# A nanobody against a DUF6968 protein

The starting design is a nanobody (VHH) that the model cannot seat with any confidence on its target, a DUF6968 domain-containing protein from Gammaproteobacteria. Every structure and binding outcome here comes from computation, and none from experiment.

Target sequence: MKRAIVKARFDAISIEGEQLTVKIAIRAPEPDPKSAGGDWRCKVKLDGLGNKTFIYGVDALQALSLALKFVESELRAFTDAGWHFYLPGCPDHPVDMAACYFPQL

Starting nanobody: QVQLVESGGGLVQAGGSLRLSCAASGSLGDVLNMGWYRQAPGKQRELVATINSGGTTLYADSVKGRFTISRDNAKNTVYLQMNSLKPEDTAVYYCRHQAQEYFFLVDYWGQGTQVTVSS

Predicted starting complex, target first:
């Protein structure tokens, strides 16, 4: 059973006060066993968002990079819907996910 | 060449209902997210609803309880059931598909369908 190389947990609270725990797990990029061309895949699990999928790339770096872009995209959907993120159990400490985790350089 | 085609818009009285649908006219990669956005004149495009590949939905607060998003994965089609429509819902509605096109995450957008709610 393969371990995640990334694990993170946040609380998400909507404007109306609905609360979810969001758990993010990313497994190490691996060769895609179904690819004759030597492509790679990276498994992403987003508990609380109900999503579990592989993100593909030409190599390990690209698969991981695109997996992170997918995570950013999923979290942005929540902020676009009016949800706010917090450190676990810390409703007084908001986290700006884009600024803290997905900054533009 | 992939195109998203919206249908089901139109003119409706306040309190009425419309059902929007959006289908792809070509072959897509794995579609991870589908959604509906809207843009009223002079305003920025805003999220209405999204649905991910696992079926989890998100709604803008202004439409919760009135609108329902759904998807048919076999047909790569997304739907928006709009009930209890208000004049504030008047906008052009755009569908979005986010697909994994082998080595890219690609957003596809429709050209939009007008929804007009009269009082």
């Amino acid at each position: 059973m393969k371990r995640a190389i990334v694990k993170a947990r946040f609380d998400a609270i909507s404007i109306e006060g609905e609360q979810l725990t969001v758990k993010i797990a990313i497994r190490a990029p691996e060769p895609d066993p179904k690819s004759a061309g030597g492509d790679w895949r990276c498994k992403v699990k987003l508990d609380g968002l109900g999503n579990k999928t592989f993100i593909y790339g030409v190599d390990a770096l690209q698969a991981l990079s695109l997996a992170l872009k997918f995570v950013e995209s999923e979290l942005r959907a929540f902020t676009d819907a009016g949800w706010h993120f917090y450190l676990p159990g810390c409703p007084d400490h908001p986290v700006d996910m884009a600024a803290c985790y997905f900054p533009q350089l | 060449q992939v195109q998203l085609v919206e249908s089901g818009g139109g003119l409706v009285q306040a309190g009425g209902s419309l059902r929007l649908s959006c289908a792809a006219s070509g072959s897509l990669g794995d579609v991870l997210n589908m959604g509906w956005y809207r843009q009223a004149p002079g305003k920025q495009r805003e999220l209405v609803a999204t649905i991910n590949s696992g079926g989890t939905t998100l709604y803008a607060d202004s439409v919760k309880g009135r609108f329902t998003i759904s998807r048919d994965n076999a047909k790569n089609t997304v739907y928006l059931q709009m009930n209890s429509l208000k004049p504030e819902d008047t906008a052009v509605y755009y569908c979005r598909h986010q697909a994994q096109e082998y080595f890219f995450l690609v957003d596809y957008w429709g050209q939009g369908t007008q929804v007009t709610v009269s009082s």

Residues are numbered sequentially along each chain, without an antibody numbering scheme. Each design is an edit of the parent sequence, meaning the best design so far, and is judged against it.

## The three CDR loops

Y102F removes the hydroxyl from Tyr102 in the binder's CDR3, a residue with no assignable partners while the complex is unsettled. The design comes out behind in the prediction. It has no reliable placement either, so contacts cannot tell us what the hydroxyl contributes.

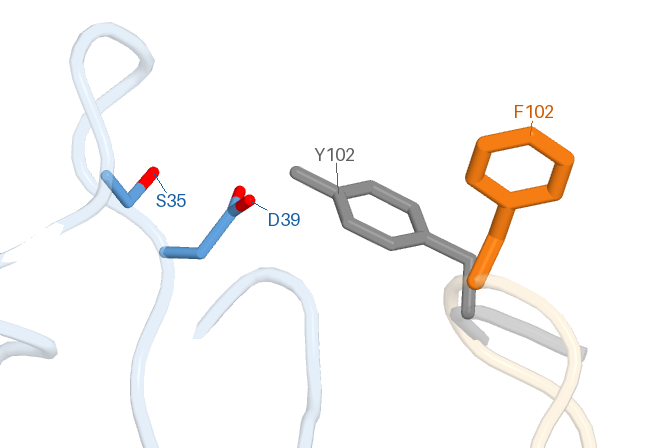
Y102F is shown near target Ser35 and Asp39, with the old side chain in gray, the new one in orange and target residues in blue. Only one of the repeated predictions is pictured each time, with dashes for its possible hydrogen bonds; the text follows the consensus of the predictions, so the two can differ.

F104W enlarges another CDR3 aromatic, Phe104, whose partners are likewise unknown. Predicted binding is about the same, and the edit is not kept. The indole offers more surface and a hydrogen-bond donor, but the nanobody's position stays uncertain.

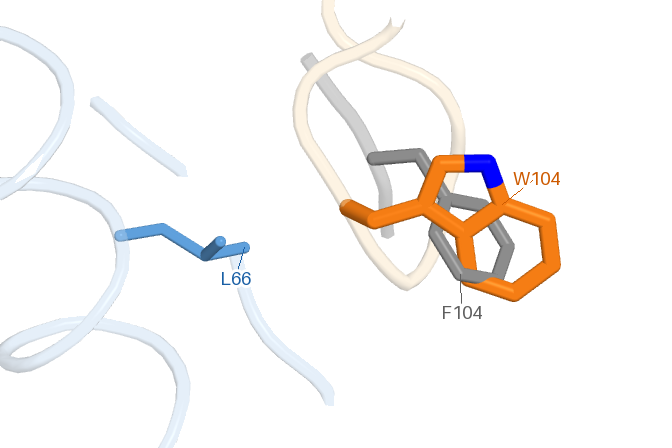
F104W is shown beside target Leu66.

In CDR1, N33A trims Asn33, also without defined contacts, to a methyl group. This design comes out roughly level in the prediction, so Asn33 stays. The alanine just grazes target Glu74, and a methyl presumably has little to offer a carboxylate.

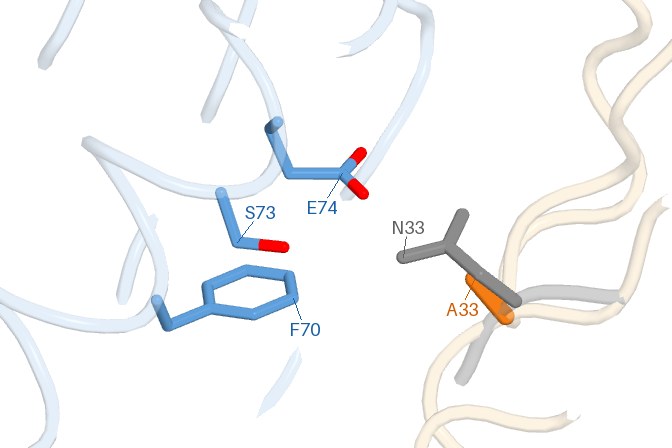
N33A appears with target Phe70, Ser73 and Glu74.

N52Y puts a large phenol in place of the small amide of CDR2 Asn52, which has no established partner in the parent sequence. The variant is expected to be a weaker binder. It finds no convincing orientation, leaving the loss without a structural explanation.

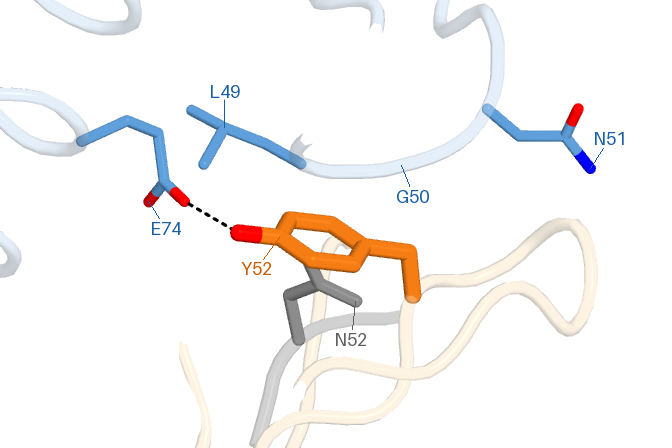
N52Y is drawn with target Leu49, Gly50, Asn51 and Glu74.

Y102W returns to the unplaced Tyr102 of CDR3 with a bigger ring system. The result is a predicted loss, and the complex remains ill defined. Both phenylalanine and tryptophan trail tyrosine, which may reflect a preference for the phenol, though no contact supports that reading.

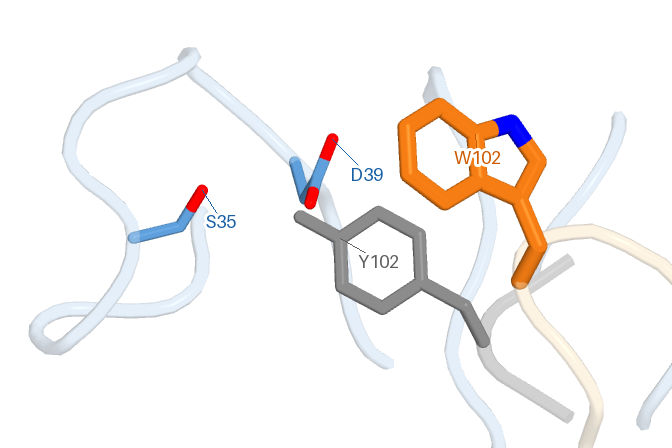
Y102W is shown near target Ser35 and Asp39.

G54N gives a side chain to Gly54 in CDR2, another position with no dependable contacts. By the model, this design is more likely to bind, and it becomes the parent sequence. The nanobody now has an interpretable pose, in which Asn54 hydrogen-bonds to the backbone of Lys52 on a target strand. That bond may help fix the loop's register, and replacing glycine may also reduce its flexibility.

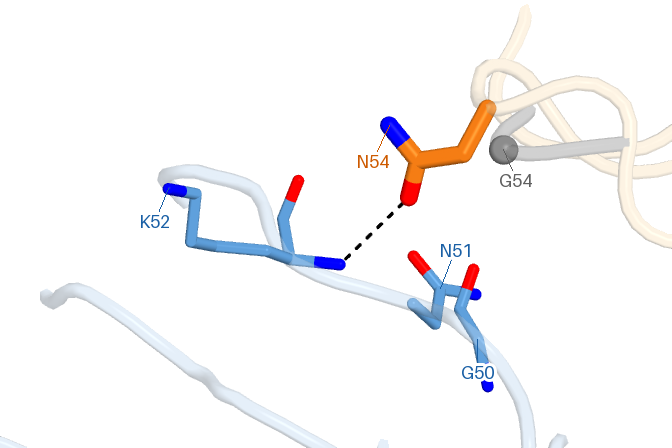
G54N appears with target Gly50, Asn51 and Lys52.

## Around target Phe70 and Tyr56

L105Y alters CDR3 Leu105, which in this pose lies against Leu66, Lys69 and Phe70 on the target's helical face. The predicted loss is large, and the model can no longer place the nanobody reliably. Leucine suits a patch made of hydrophobic side chains and a lysine's aliphatic stem; the longer, stiffer tyrosine, with its polar tip, probably does not fit there.

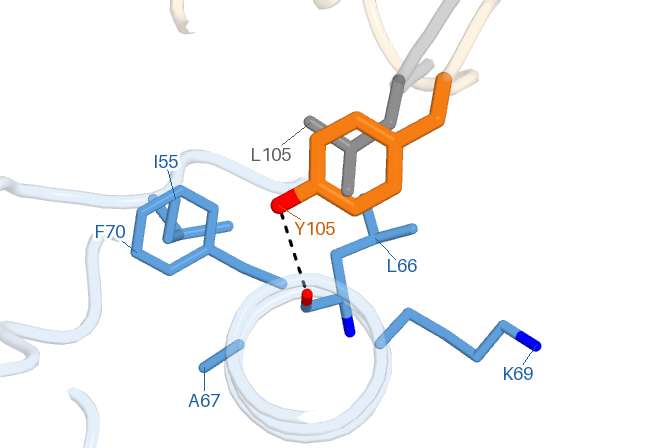
L105Y is shown among target Ile55, Leu66, Ala67, Lys69 and Phe70.

Binder Leu32, in CDR1, also rests on target Phe70, and L32N swaps it for an amide of similar size. This design falls far behind in the prediction and loses the defined pose. Since the shape changes little, polarity is the likely cause: an amide is costly to strip of water and gains little against a phenyl ring.

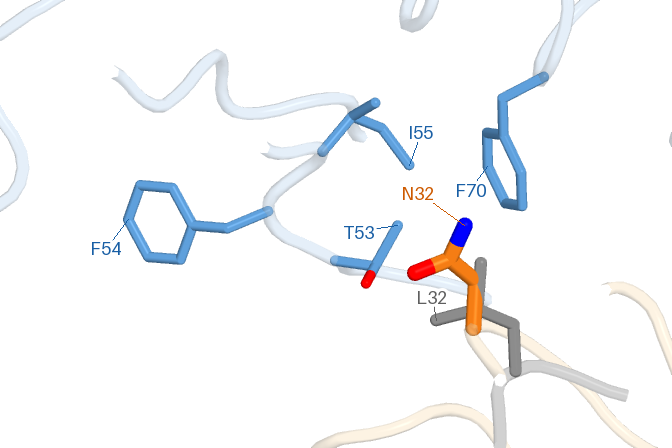
L32N is drawn with target Thr53, Phe54, Ile55 and Phe70.

Q100L replaces CDR3 Gln100, which lies against target Ile55 and Tyr56 and hydrogen-bonds to the Tyr56 backbone. A much weaker binder is expected, and no trustworthy pose remains. Leucine could in principle supply the packing, but its side chain cannot hydrogen-bond, which suggests that the polar link to the strand matters.

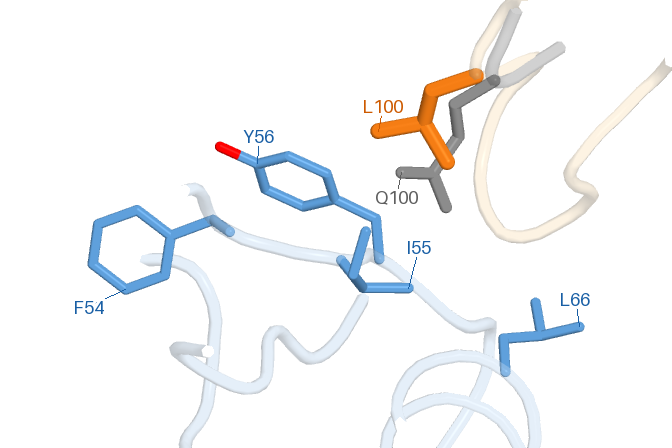
Q100L is laid onto the parent sequence's pose, with target Phe54, Ile55, Tyr56 and Leu66.

Q100V puts a shorter, branched residue in place of that same glutamine beside target Ile55 and Tyr56. It too brings a large predicted loss and an uncertain placement. Two differently shaped hydrophobes faring alike points toward the missing amide as the common cause, and the parent sequence keeps Gln100.

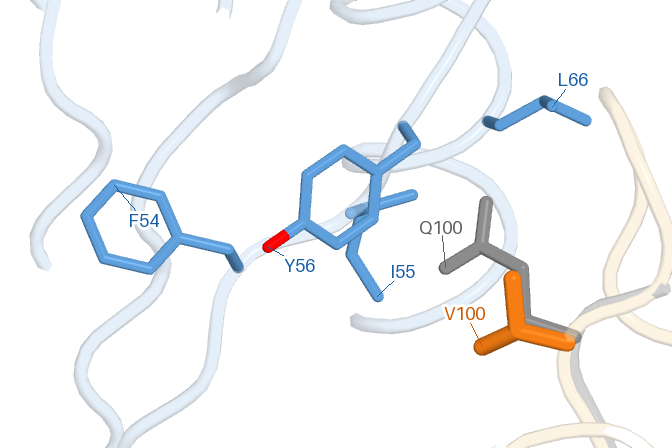
Q100V is overlaid on the parent sequence's pose, beside target Phe54, Ile55, Tyr56 and Leu66.

## The helical face from target Ser73 to Ala81

L58F enlarges CDR2 Leu58, which nestles against target Ala77, Phe78 and Ala81. The model finds this design far less likely to bind and gives it no settled orientation. Alanines leave a shallow hydrophobic seat on a helix, and a rigid phenyl ring may be unable to occupy it without shifting the nanobody.

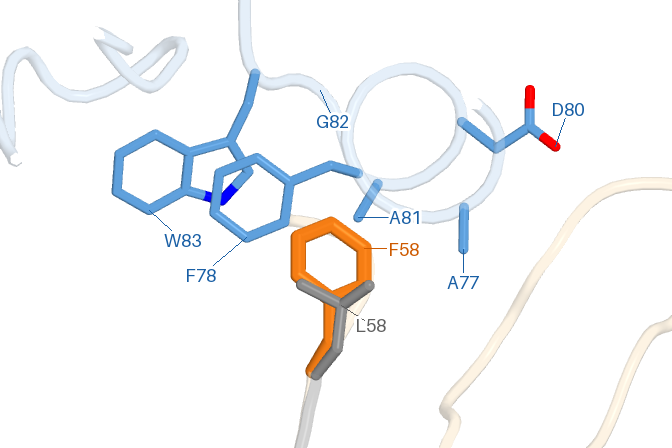
L58F is laid onto the parent sequence's pose, with target Ala77, Phe78, Asp80, Ala81, Gly82 and Trp83.

L58T takes the same leucine, on the same patch, to something smaller and partly polar. Again the design comes out far behind in the prediction, without a credible pose. Threonine probably reaches too little of the surface and brings a hydroxyl to a nonpolar site. Together, the two edits suggest that the retained leucine matches in both shape and hydrophobicity.

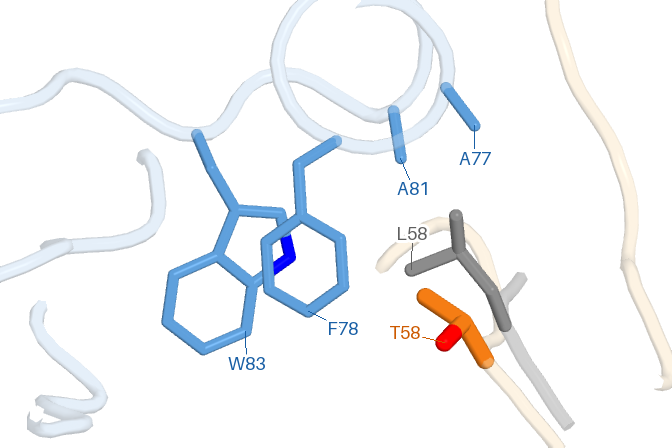
L58T is shown with target Ala77, Phe78, Ala81 and Trp83.

In CDR3, Gln98 hydrogen-bonds to target Ser73, and Q98E turns its amide into a carboxylate. Predicted binding drops sharply, and the pose becomes doubtful. Glutamate keeps the shape but cannot donate a hydrogen bond, and it would bring a negative charge near target Glu74. Either could account for the loss.

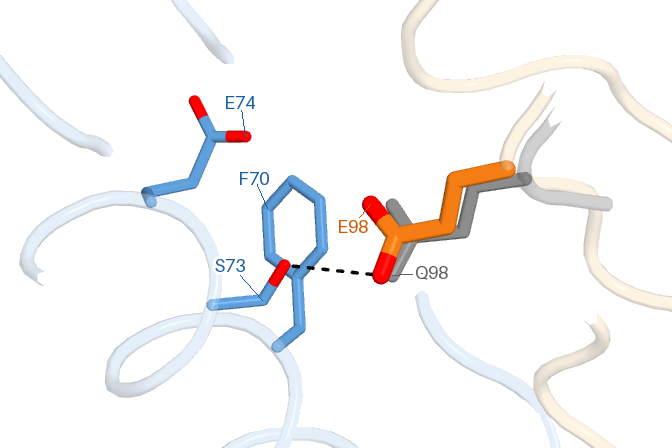
Q98E appears with target Phe70, Ser73 and Glu74.

## CDR1 and CDR3 between strand and helix

D30R reverses the charge of CDR1 Asp30, which only brushes target Tyr56. The edit gives a predicted gain and joins G54N in the parent sequence. Arg30 lies against target Tyr56 and hydrogen-bonds to Thr53 and the backbone of Phe54, so its reach and donor groups plausibly suit this strand. The interface also shifts elsewhere: binder Leu32 picks up packing with target Ile55 as Gln100 gives it up, and binder Asn52 loses a hydrogen bond to the backbone of target Leu49.

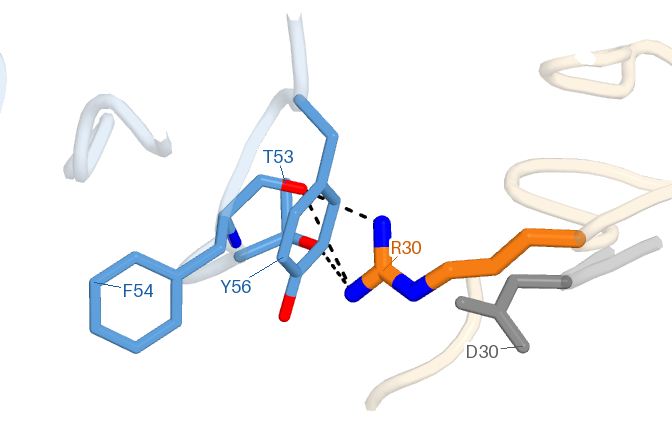
D30R is drawn with target Thr53, Phe54 and Tyr56.

N33H places an imidazole at CDR1 Asn33, which now hydrogen-bonds to target Glu74. This is expected to be a far weaker binder, and its placement is unresolved. Histidine can donate a hydrogen bond too, so its bulk or geometry is the likelier problem. That fits the neutral result with the smaller alanine, although that edit was made in a parent sequence with no defined pose to lose.

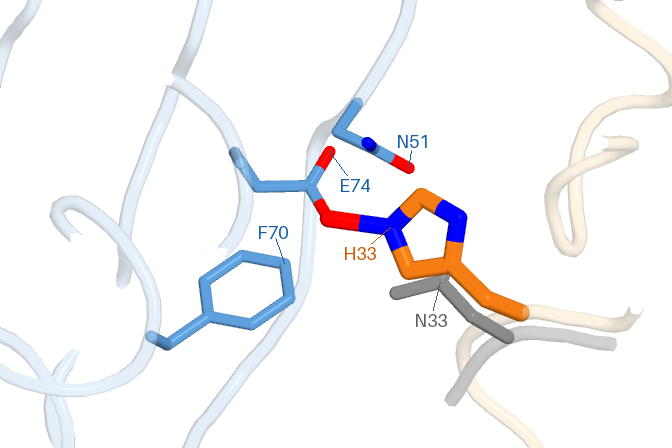
N33H is shown with target Asn51, Phe70 and Glu74.

L32F makes binder Leu32 aromatic where it touches both target Ile55 and Phe70. A large predicted loss follows, with no dependable pose. The space between strand and helix may be too tight for a ring. Taken with L32N, this suggests that the site needs both leucine's size and its nonpolar character.

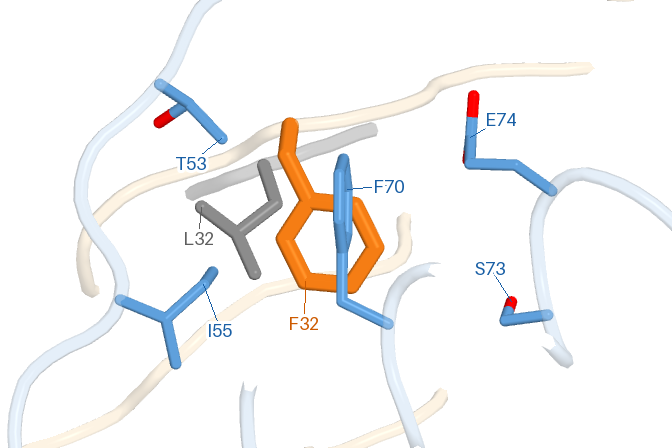
L32F appears among target Thr53, Ile55, Phe70, Ser73 and Glu74.

Q100N removes a methylene from binder Gln100, which still leans on target Tyr56 and hydrogen-bonds to its backbone. The design comes out ahead in the prediction and becomes the parent sequence. Asn100 preserves both interactions, and the backbone of binder Phe103 gains a hydrogen bond to target Gln62. Meanwhile Arg30 loses its bonds to target Thr53 and Phe54, and framework Leu47 leaves target Ala81. The shorter amide may let CDR3 settle closer while keeping the polar link that leucine and valine cannot make, but the contacts alone do not show why the trade is favorable.

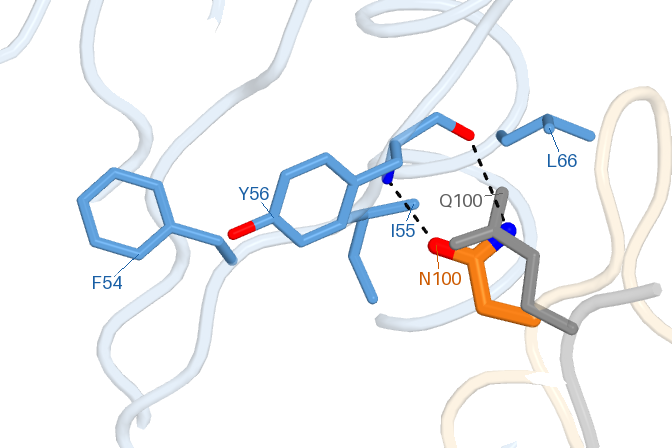
Q100N is shown with target Phe54, Ile55, Tyr56 and Leu66.

## The whole interface

The best design overall is D30R/G54N/Q100N. It is expected to be a far stronger binder than the starting nanobody, though its modelled interface carries only moderate confidence.

Final sequence: QVQLVESGGGLVQAGGSLRLSCAASGSLGRVLNMGWYRQAPGKQRELVATINSNGTTLYADSVKGRFTISRDNAKNTVYLQMNSLKPEDTAVYYCRHQANEYFFLVDYWGQGTQVTVSS

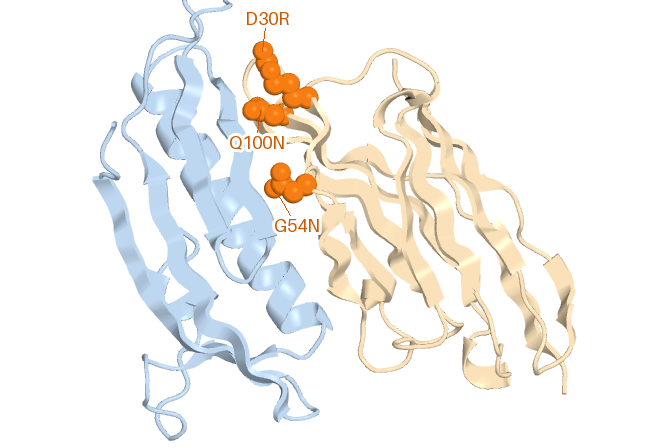
The final complex is shown with the target in pale blue, the binder in pale orange and the side chains changed by D30R/G54N/Q100N as orange spheres.

On the target's hydrophobic surface, the predictions favor medium-sized aliphatic side chains: binder Leu32 on target Ile55 and Phe70, Leu105 on Lys69 and Phe70, and Leu58 on Ala77, Phe78 and Ala81. Beside these they favor neutral amides, with binder Gln98 bonding to target Ser73 and Asn33 to Glu74.

Along the target strand, they favor short amides that reach the backbone: binder Asn52 to target Gly50, Asn54 to Lys52 and Asn100 to Tyr56. At binder position 30, arginine is preferred over aspartate, and its lasting contact is packing against target Tyr56. Binder Tyr102 and Phe103 cover target Val58, with tyrosine the preferred aromatic at 102 in the starting design.

Other contacts remain untested by edits. Binder Thr56 bonds to the backbone of target Gly50, Leu47 rests on target Ala77 and Asp80, and binder Asp61 sits close to the like charge of target Glu16.

The predictions argue against aromatic rings in place of the leucines at binder positions 32, 58 and 105 or the asparagines at 33 and 52. They also disfavor small polar residues at 32 and 58, a negative charge at 98, and a purely hydrophobic side chain at 100. What they favor overall is snug leucine packing on the helical face, bordered by amides that can hydrogen-bond to the target.